# Nanobody substitutions at the surface of a MoaD family protein

The surface covered by the nanobody was a patch of helices and loops on a MoaD family protein from Eubacteriales. It combined exposed phenylalanine, methionine and leucine side chains with acidic and basic neighbors. All structures and outcomes described here came from a computational model and, though plausible, have not been checked by experiment.

Target sequence: MIEIRLKTILGIVNLVGGLKEQKVYIEQDARVFDLLEILVLKYGHEFKQKIFDDSMEINRGIAMFINGRNIYALDGLKTKLCLGDEFLIFPPVGGG

Starting nanobody: QVQLQESGGGLVQPGGSLRLSCAASGFTIKDYDLRWYRQAPGEEREFVAFIEYGGSLINYADSVKGRFTISRDNGKNTLYLQMNSLKPEDTAVYFCVARQFDDPASWGQGTQVTVSS

Predicted starting complex, target first:
């Protein structure tokens, strides 16, 4: 198991237990998608609907960052996470 | 070469059941998220069901929830859709889809399901 720091903002905070920042423990070879699956299983339907559309594709406007870099500048959902990484989920902007 | 082939479609009366299969060749499904889509004549393709590569996360379109069951058998390299309590509205060509994370998806050719009295 490796420890990462999950950071959330705005409307996502209440969907993850009201925590703007929390430690999450994942398998050593886990990728971004694996982390999202863990969070869906832990926090349930409202979190799932925020991140994924009905077909289980990432909703438009959701952005995800590892240590300040957008995951799509890396390997997208298959980007591997490392011990001590900061993972930020950023909700859609412009509708607020 | 990556290929998906659906089978098990056909004509069935309302209230009946069908089991669709999707056999994969040229790759192993164990590392792939698997989906069923359907498309009725003149309509856009519609999501039906999802099963994640590890099997723990499953999702259904509201229109089929409680009636359809998606499953996977990695040993047989096959995806299934059990369709119960079929309605005329379920009439469509059904496609299986395999996708590894956000890589391009691989689509089957489709199998026709017709629900009619």
């Amino acid at each position: 198991m490796i420890e990462i720091r999950l950071k959330t903002i705005l409307g996502i905070v209440n969907l993850v237990g009201g925590l703007k920042e929390q430690k999450v423990y994942i398998e050593q070879d886990a990728r971004v998608f694996d982390l999202l699956e863990i969070l869906v299983l832990k926090y349930g339907h409202e979190f799932k609907q925020k991140i994924f559309d009905d077909s289980m594709e990432i909703n438009r406007g959701i952005a995800m960052f590892i240590n300040g870099r957008n995951i799509y500048a890396l390997d997208g959902l298959k980007t591997k996470l490392c011990l001590g990484d900061e993972f930020l989920i950023f909700p859609p902007v412009g509708g607020g | 070469q990556v290929q998906l082939q659906e089978s098990g479609g056909g004509l069935v009366q309302p209230g009946g059941s069908l089991r669709l299969s999707c056999a994969a060749s040229g790759f192993t499904i164990k590392d792939y998220d698997l989906r069923w889509y359907r498309q009725a004549p003149g309509e856009e393709r519609e999501f039906v069901a999802f099963i994640e590569y590890g099997g723990s996360l499953i999702n259904y379109a509201d229109s089929v929830k409680g009636r359809f069951t998606i499953s996977r058998d990695n040993g047989k390299n096959t995806l299934y859709l059990q369709m119960n309590s079929l309605k005329p509205e379920d009439t469509a060509v059904y496609f299986c889809v395999a996708r590894q994370f956000d890589d391009p998806a691989s689509w089957g050719q489709g199998t026709q399901v017709t629900v009619s009295s």

Residues are numbered sequentially along each chain, not by an antibody scheme. All substitutions were in the binder's complementarity-determining regions (CDRs). Each design was built on and compared with the current lead, initially the starting nanobody.

## Design 1: F50L, F101M and D102E

Combining F50L in CDR2 with F101M and D102E in CDR3 ranked far worse. Binder F50 had rested on target M56, and binder F101 against target R31, F33, L77 and K78. Binder D102 had hydrogen-bonded to target Y72 and the L77 backbone. The variant could not be placed reliably, so the damage could not be divided between losing the rings and lengthening the acid.

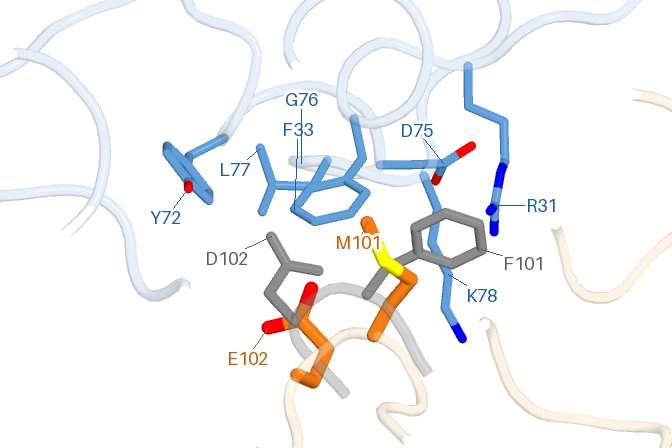
F101M and D102E near target R31, F33, Y72, L77 and K78, with old side chains gray, new ones orange and target residues blue. Here and below, any dashes link polar atoms that lie close in one sampled model; the text counts only contacts that most of the models share.

## Design 2: N59W

With N59W in CDR2, predicted binding was much weaker. The asparagine had hydrogen-bonded to target K48 and the D54 backbone while touching M56. No dependable complex emerged, probably because a bulky indole could not reproduce the small amide's bonds.

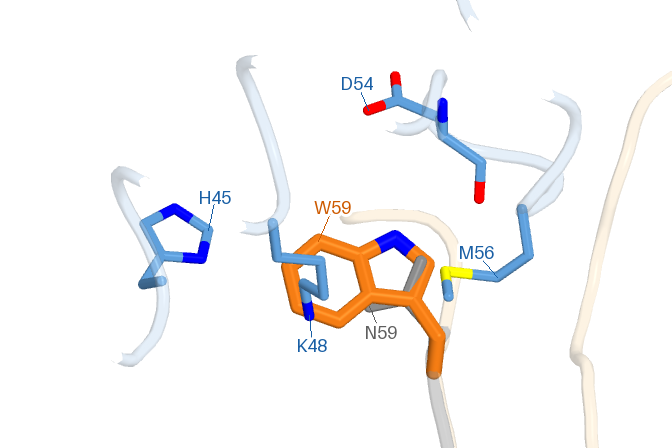
N59W laid onto the earlier pose, near target K48, D54 and M56.

## Design 3: D33L

The CDR1 substitution D33L ranked better and became the current lead. Both aspartate and leucine lay against target F33. The gain therefore seemed to come from chemistry, since leucine can cover an aromatic ring without the cost of stripping water from a charge.

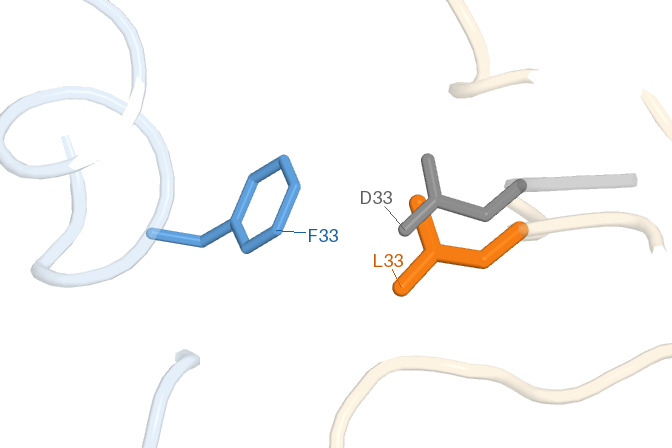
D33L beside target F33.

## Design 4: E52F and R99K

Together, E52F in CDR2 and R99K in CDR3 were expected to reduce affinity sharply. Binder E52 had touched target F33 and sat near the like charge of E37, while binder R99 formed a salt bridge with target E57. Although the pair removed an apparent repulsion and kept a positive charge, its position on the target was uncertain, leaving the loss unexplained.

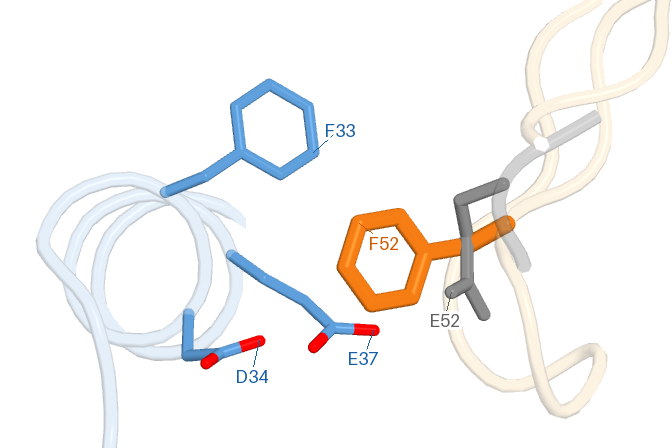
E52F near target F33, D34 and E37.

## Design 5: R35L and D102F

R35L in CDR1, paired with D102F, ranked much worse. Binder R35 had formed a salt bridge with target E57 and hydrogen bonds to the backbone of S55 and M56. Hydrophobic side chains could supply neither these bonds nor those of binder D102, which may explain why the model found no convincing arrangement.

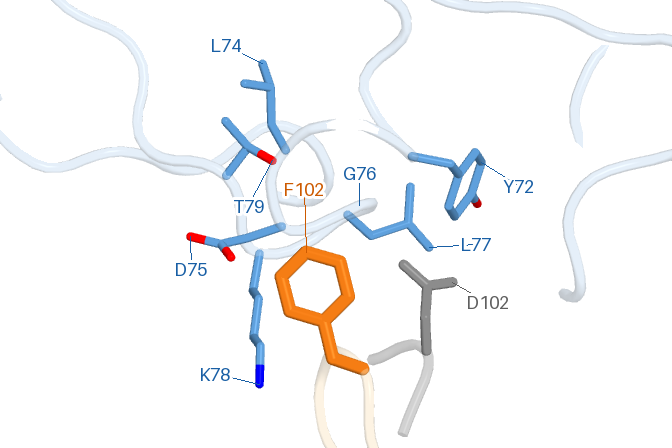
D102F laid onto the earlier pose, near target Y72, L77 and K78.

## Design 6: L33R, F50A and L57H

Predicted binding became far weaker with L33R and the CDR2 substitutions F50A and L57H. Binder L33 had covered target F33, and binder F50 and L57 had both touched target M56. The new complex was unresolved. Each substitution reduced hydrophobic character, a plausible cause, but none was isolated.

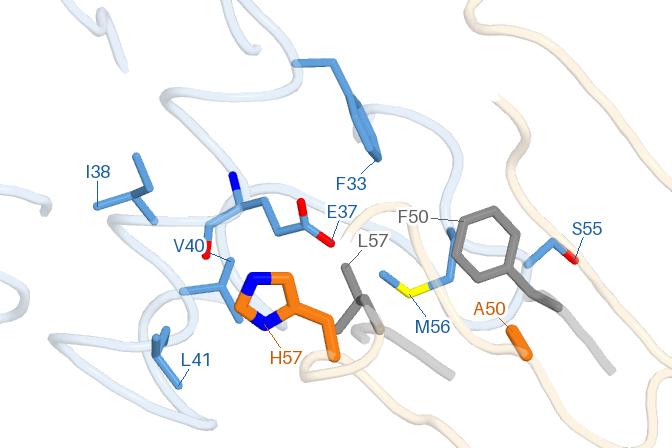
L57H and F50A near target F33, E37, V40 and M56.

## Design 7: E52F

On its own, E52F ranked worse. The phenylalanine touched target F33 and E37, as the glutamate had, and removed the like-charge pairing, so the contacts did not explain the decline. The milder loss than in design 4 suggested that R99K had added a cost there.

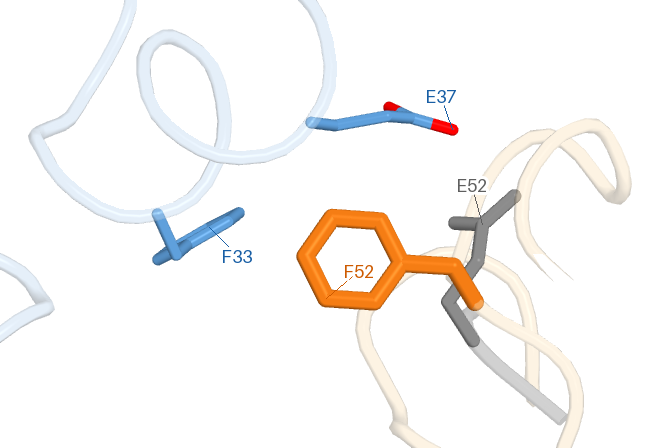
E52F beside target F33 and E37.

## Design 8: G54S, Q100Y and F101L

G54S in CDR2, with Q100Y and F101L in CDR3, was expected to enhance affinity, and all three were carried forward. Binder position 54 made no persistent contact before or after, and L101 kept the phenylalanine's partners. Unlike the glutamine, binder Y100 reached the target, hydrogen-bonding to R31 and leaning on K78. That may have outweighed a lost hydrogen bond from binder Y53 to target D34, although the tyrosine was not tested alone.

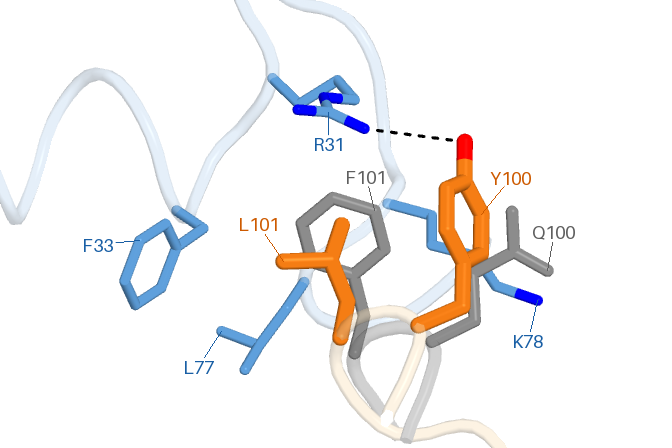
F101L and Q100Y near target R31, F33, L77 and K78.

## Design 9: L33D, Y100Q and L101F

The reversions L33D, Y100Q and L101F ranked far worse. Binder D33 only grazed target F33, Q100 lost the bond to target R31 and scarcely reached K78, and F101 lacked the contact with target L77. Elsewhere, binder E52 met target F33, and binder Y53 and S54 hydrogen-bonded to target D34 and E37, respectively. These gains apparently could not offset the looser contacts at the substituted positions.

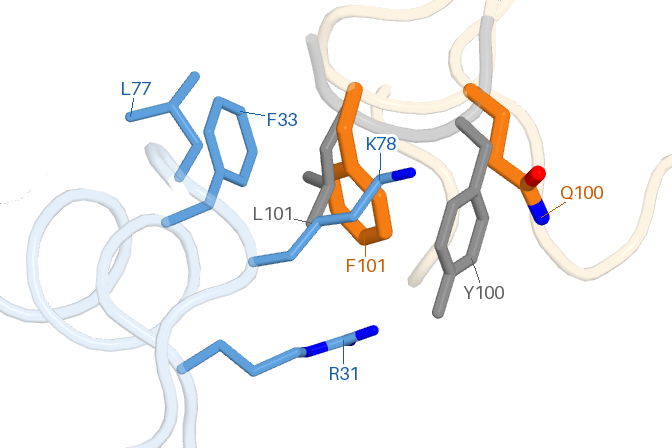
L101F and Y100Q near target R31, F33, L77 and K78.

## Design 10: L33R and D102T

A large reduction in affinity was predicted for L33R with D102T, and the binder had no well-defined placement. Arginine put a charge where leucine had covered target F33. Threonine replaced the carboxylate that had hydrogen-bonded to the target's L77 backbone. Either could have been responsible.

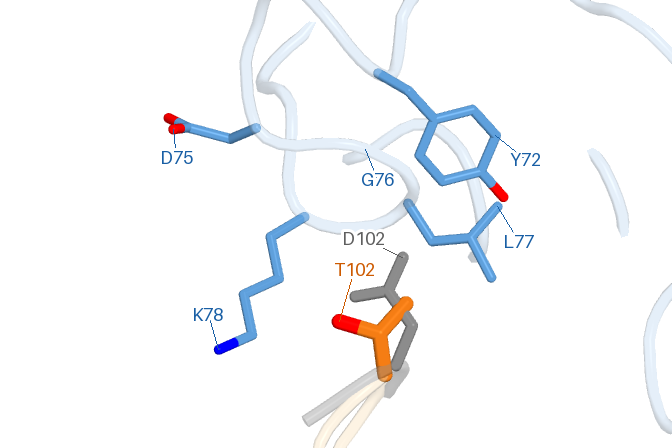
D102T near target Y72, G76, L77 and K78.

## Design 11: S56Y, R99P and Y100F

S56Y in CDR2, combined with R99P and Y100F, ranked much worse. Binder S56 had only brushed target E37 and L41, and the tyrosine's fit could not be judged because the complex was uncertain. Proline could not keep the salt bridge to target E57 and may have distorted CDR3. Phenylalanine lacked the hydroxyl that probably bonded to target R31.

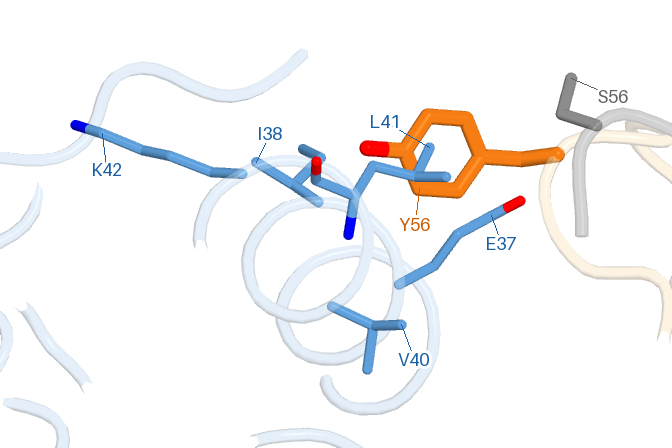
S56Y laid onto the earlier pose, near target E37, V40 and L41.

## Design 12: S56R and R99K

Predicted binding was stronger with S56R and R99K, which both entered the current lead. The long side chain of binder R56 lay against target L41, which serine had hardly reached, and brought positive charge toward an acidic helix. Binder K99 preserved the salt bridge to target E57. The added contact was a plausible source of the gain, though the substitutions were not separated.

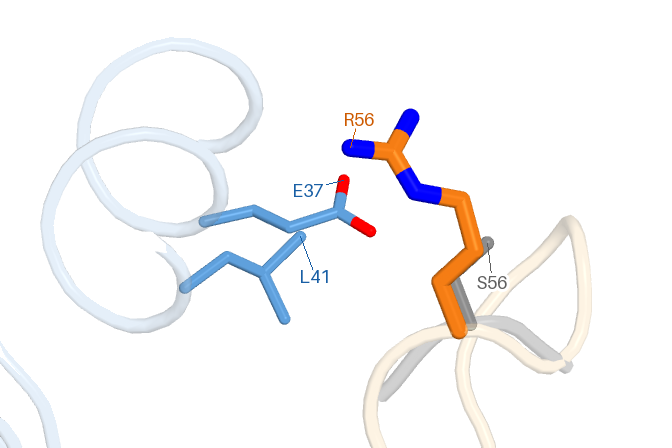
S56R beside target E37 and L41.

## Design 13: D102K

D102K alone ranked far worse and left no trustworthy model of the complex. The aspartate had nestled against target L77 and accepted a hydrogen bond from its backbone. Lysine cannot accept that bond and would bring positive charge near target K78, suggesting that this loop suited a short acid.

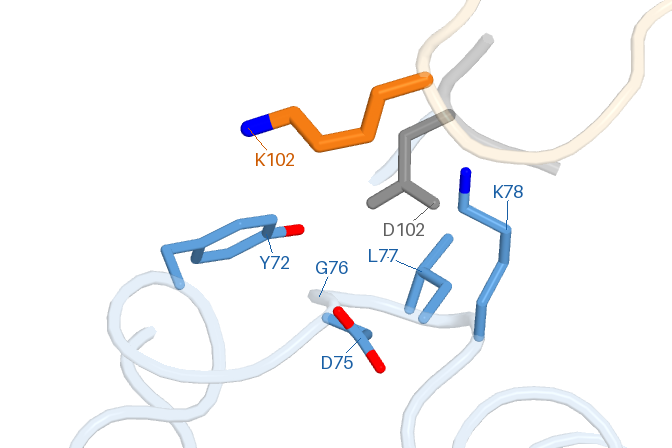
D102K laid onto the earlier pose, near target Y72, L77 and K78.

## Design 14: L33I, Y100E and L101F

The combination of L33I, Y100E and L101F was expected to reduce affinity. Binder I33 and F101 kept their predecessors' partners, but E100 made only glancing contact with target R31 and none with K78, despite their opposite charge. Binder E52 shifted from target E37 to F33, and binder R35 and D102 lost hydrogen bonds to the target backbone at M56 and L77, respectively. These scattered losses may together have caused the decline.

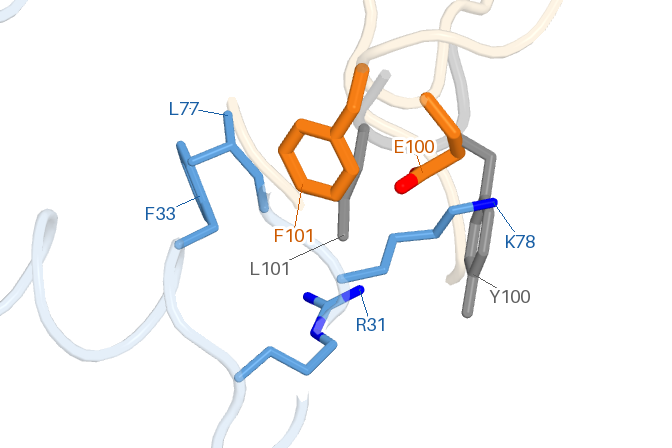
L101F and Y100E near target R31, F33, L77 and K78.

## Design 15: E52R and L57M

With E52R and L57M, the nanobody ranked far worse. Arginine might have complemented target E37, and methionine might have kept leucine's contacts with target E37 and M56. The model could not settle on a complex, however, and the earlier contacts offered no clear reason.

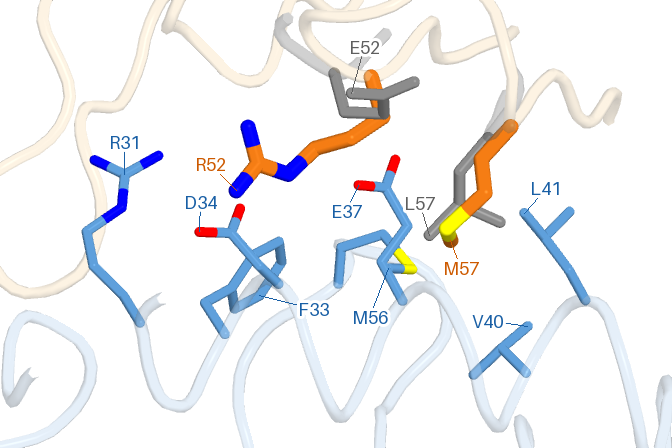
L57M and E52R near target F33, E37, V40 and M56.

## Design 16: R35S and Y100H

R35S and Y100H gave much weaker predicted binding. Serine was too short and lacked the charge to replace arginine's bonds to target S55, M56 and E57. Histidine offered less reach than tyrosine toward target R31 and K78. Without a reliable structure, losing the arginine was only a suspected cause, though one consistent with design 5.

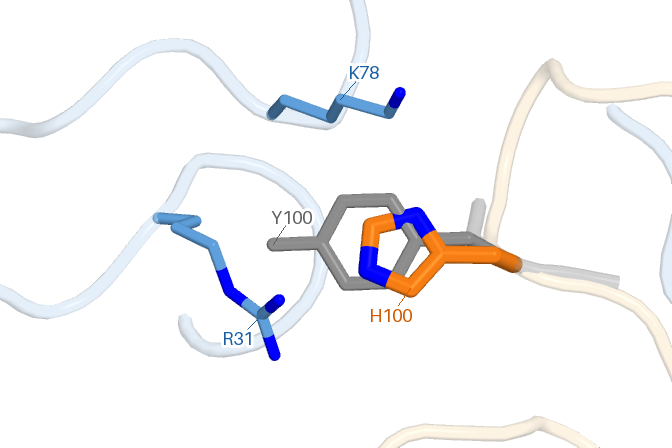
Y100H beside target R31 and K78.

## Design 17: E52F and L101F

E52F with L101F ranked better, and both were retained. Binder F52 lay against target F33 and E37 without the glutamate's repulsion, while F101 kept the leucine's partners. Binder D31 gained a salt bridge to target R31, and binder Y53 traded its hydrogen bond to that arginine for bonds to the side chain and backbone of target D34. Binder Y100 lost its contacts with target R31 and K78.

The same two phenylalanines had been present in design 7. Their value therefore appeared to depend on the intervening substitutions at binder positions 54, 56, 99 and 100.

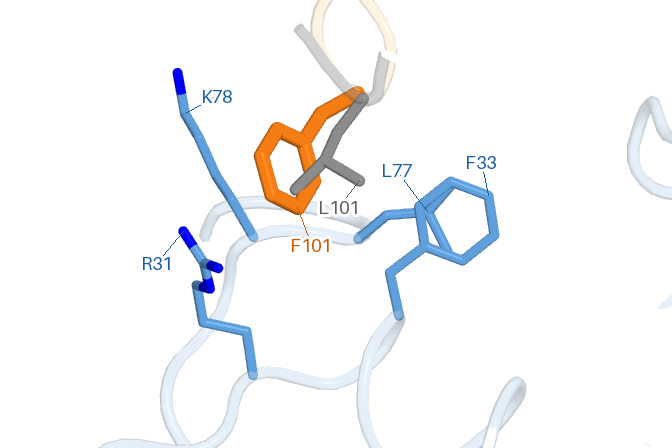
L101F among target R31, F33, L77 and K78.

## Design 18: F50Y and N59P

F50Y and N59P were expected to reduce affinity greatly, and no credible placement was found. Tyrosine added a polar hydroxyl to the ring that had touched target M56. Proline removed the amide that bonded to target K48 and D54, a loss that fitted design 2, although either substitution could have contributed.

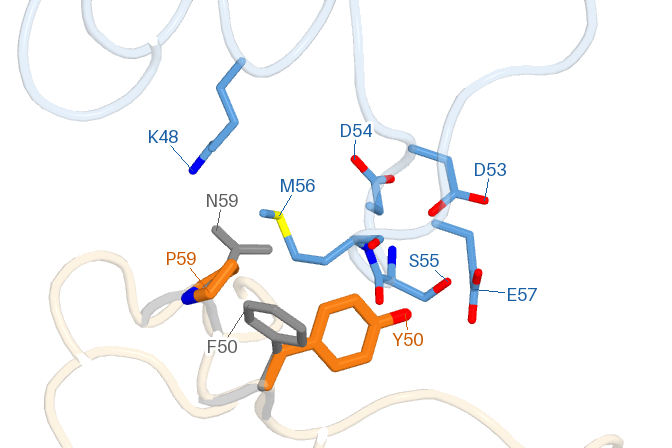
F50Y and N59P laid onto the earlier pose, near target K48, D54 and M56.

## What the target wants from a binder

Design 17 was the best overall, ranking far better than the start with a confidently modelled interface. It carried D33L, E52F, G54S, S56R, R99K and Q100Y.

Final nanobody: QVQLQESGGGLVQPGGSLRLSCAASGFTIKDYLLRWYRQAPGEEREFVAFIFYSGRLINYADSVKGRFTISRDNGKNTLYLQMNSLKPEDTAVYFCVAKYFDDPASWGQGTQVTVSS

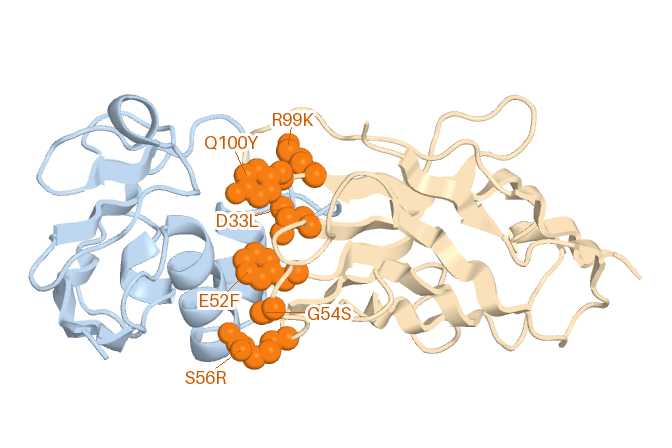
The whole final complex, with the target pale blue, the binder pale orange and side chains that differ from the start shown as orange spheres.

The predictions favored hydrophobic cover for target F33, supplied by binder L33, F52, Y53 and F101, with F52 favored only in the later background. Binder F50 and L57 covered target M56, and framework residue F47 rested on target D54 and S55.

Around these patches, the favored side chains made specific polar bonds. Binder R35 and K99 paired with target E57, and binder D31 with target R31. In the final model, binder S54 hydrogen-bonded to target E37 and binder R56 formed a salt bridge with it. The small amide of binder N59 linked target K48 and the D54 backbone, while the short acid D102 bonded to target Y72 and the L77 backbone.

The predictions argued against charge at binder position 33 and against replacing binder R35, F50, N59 or D102. That evidence was most direct for N59 and D102, which were each substituted alone.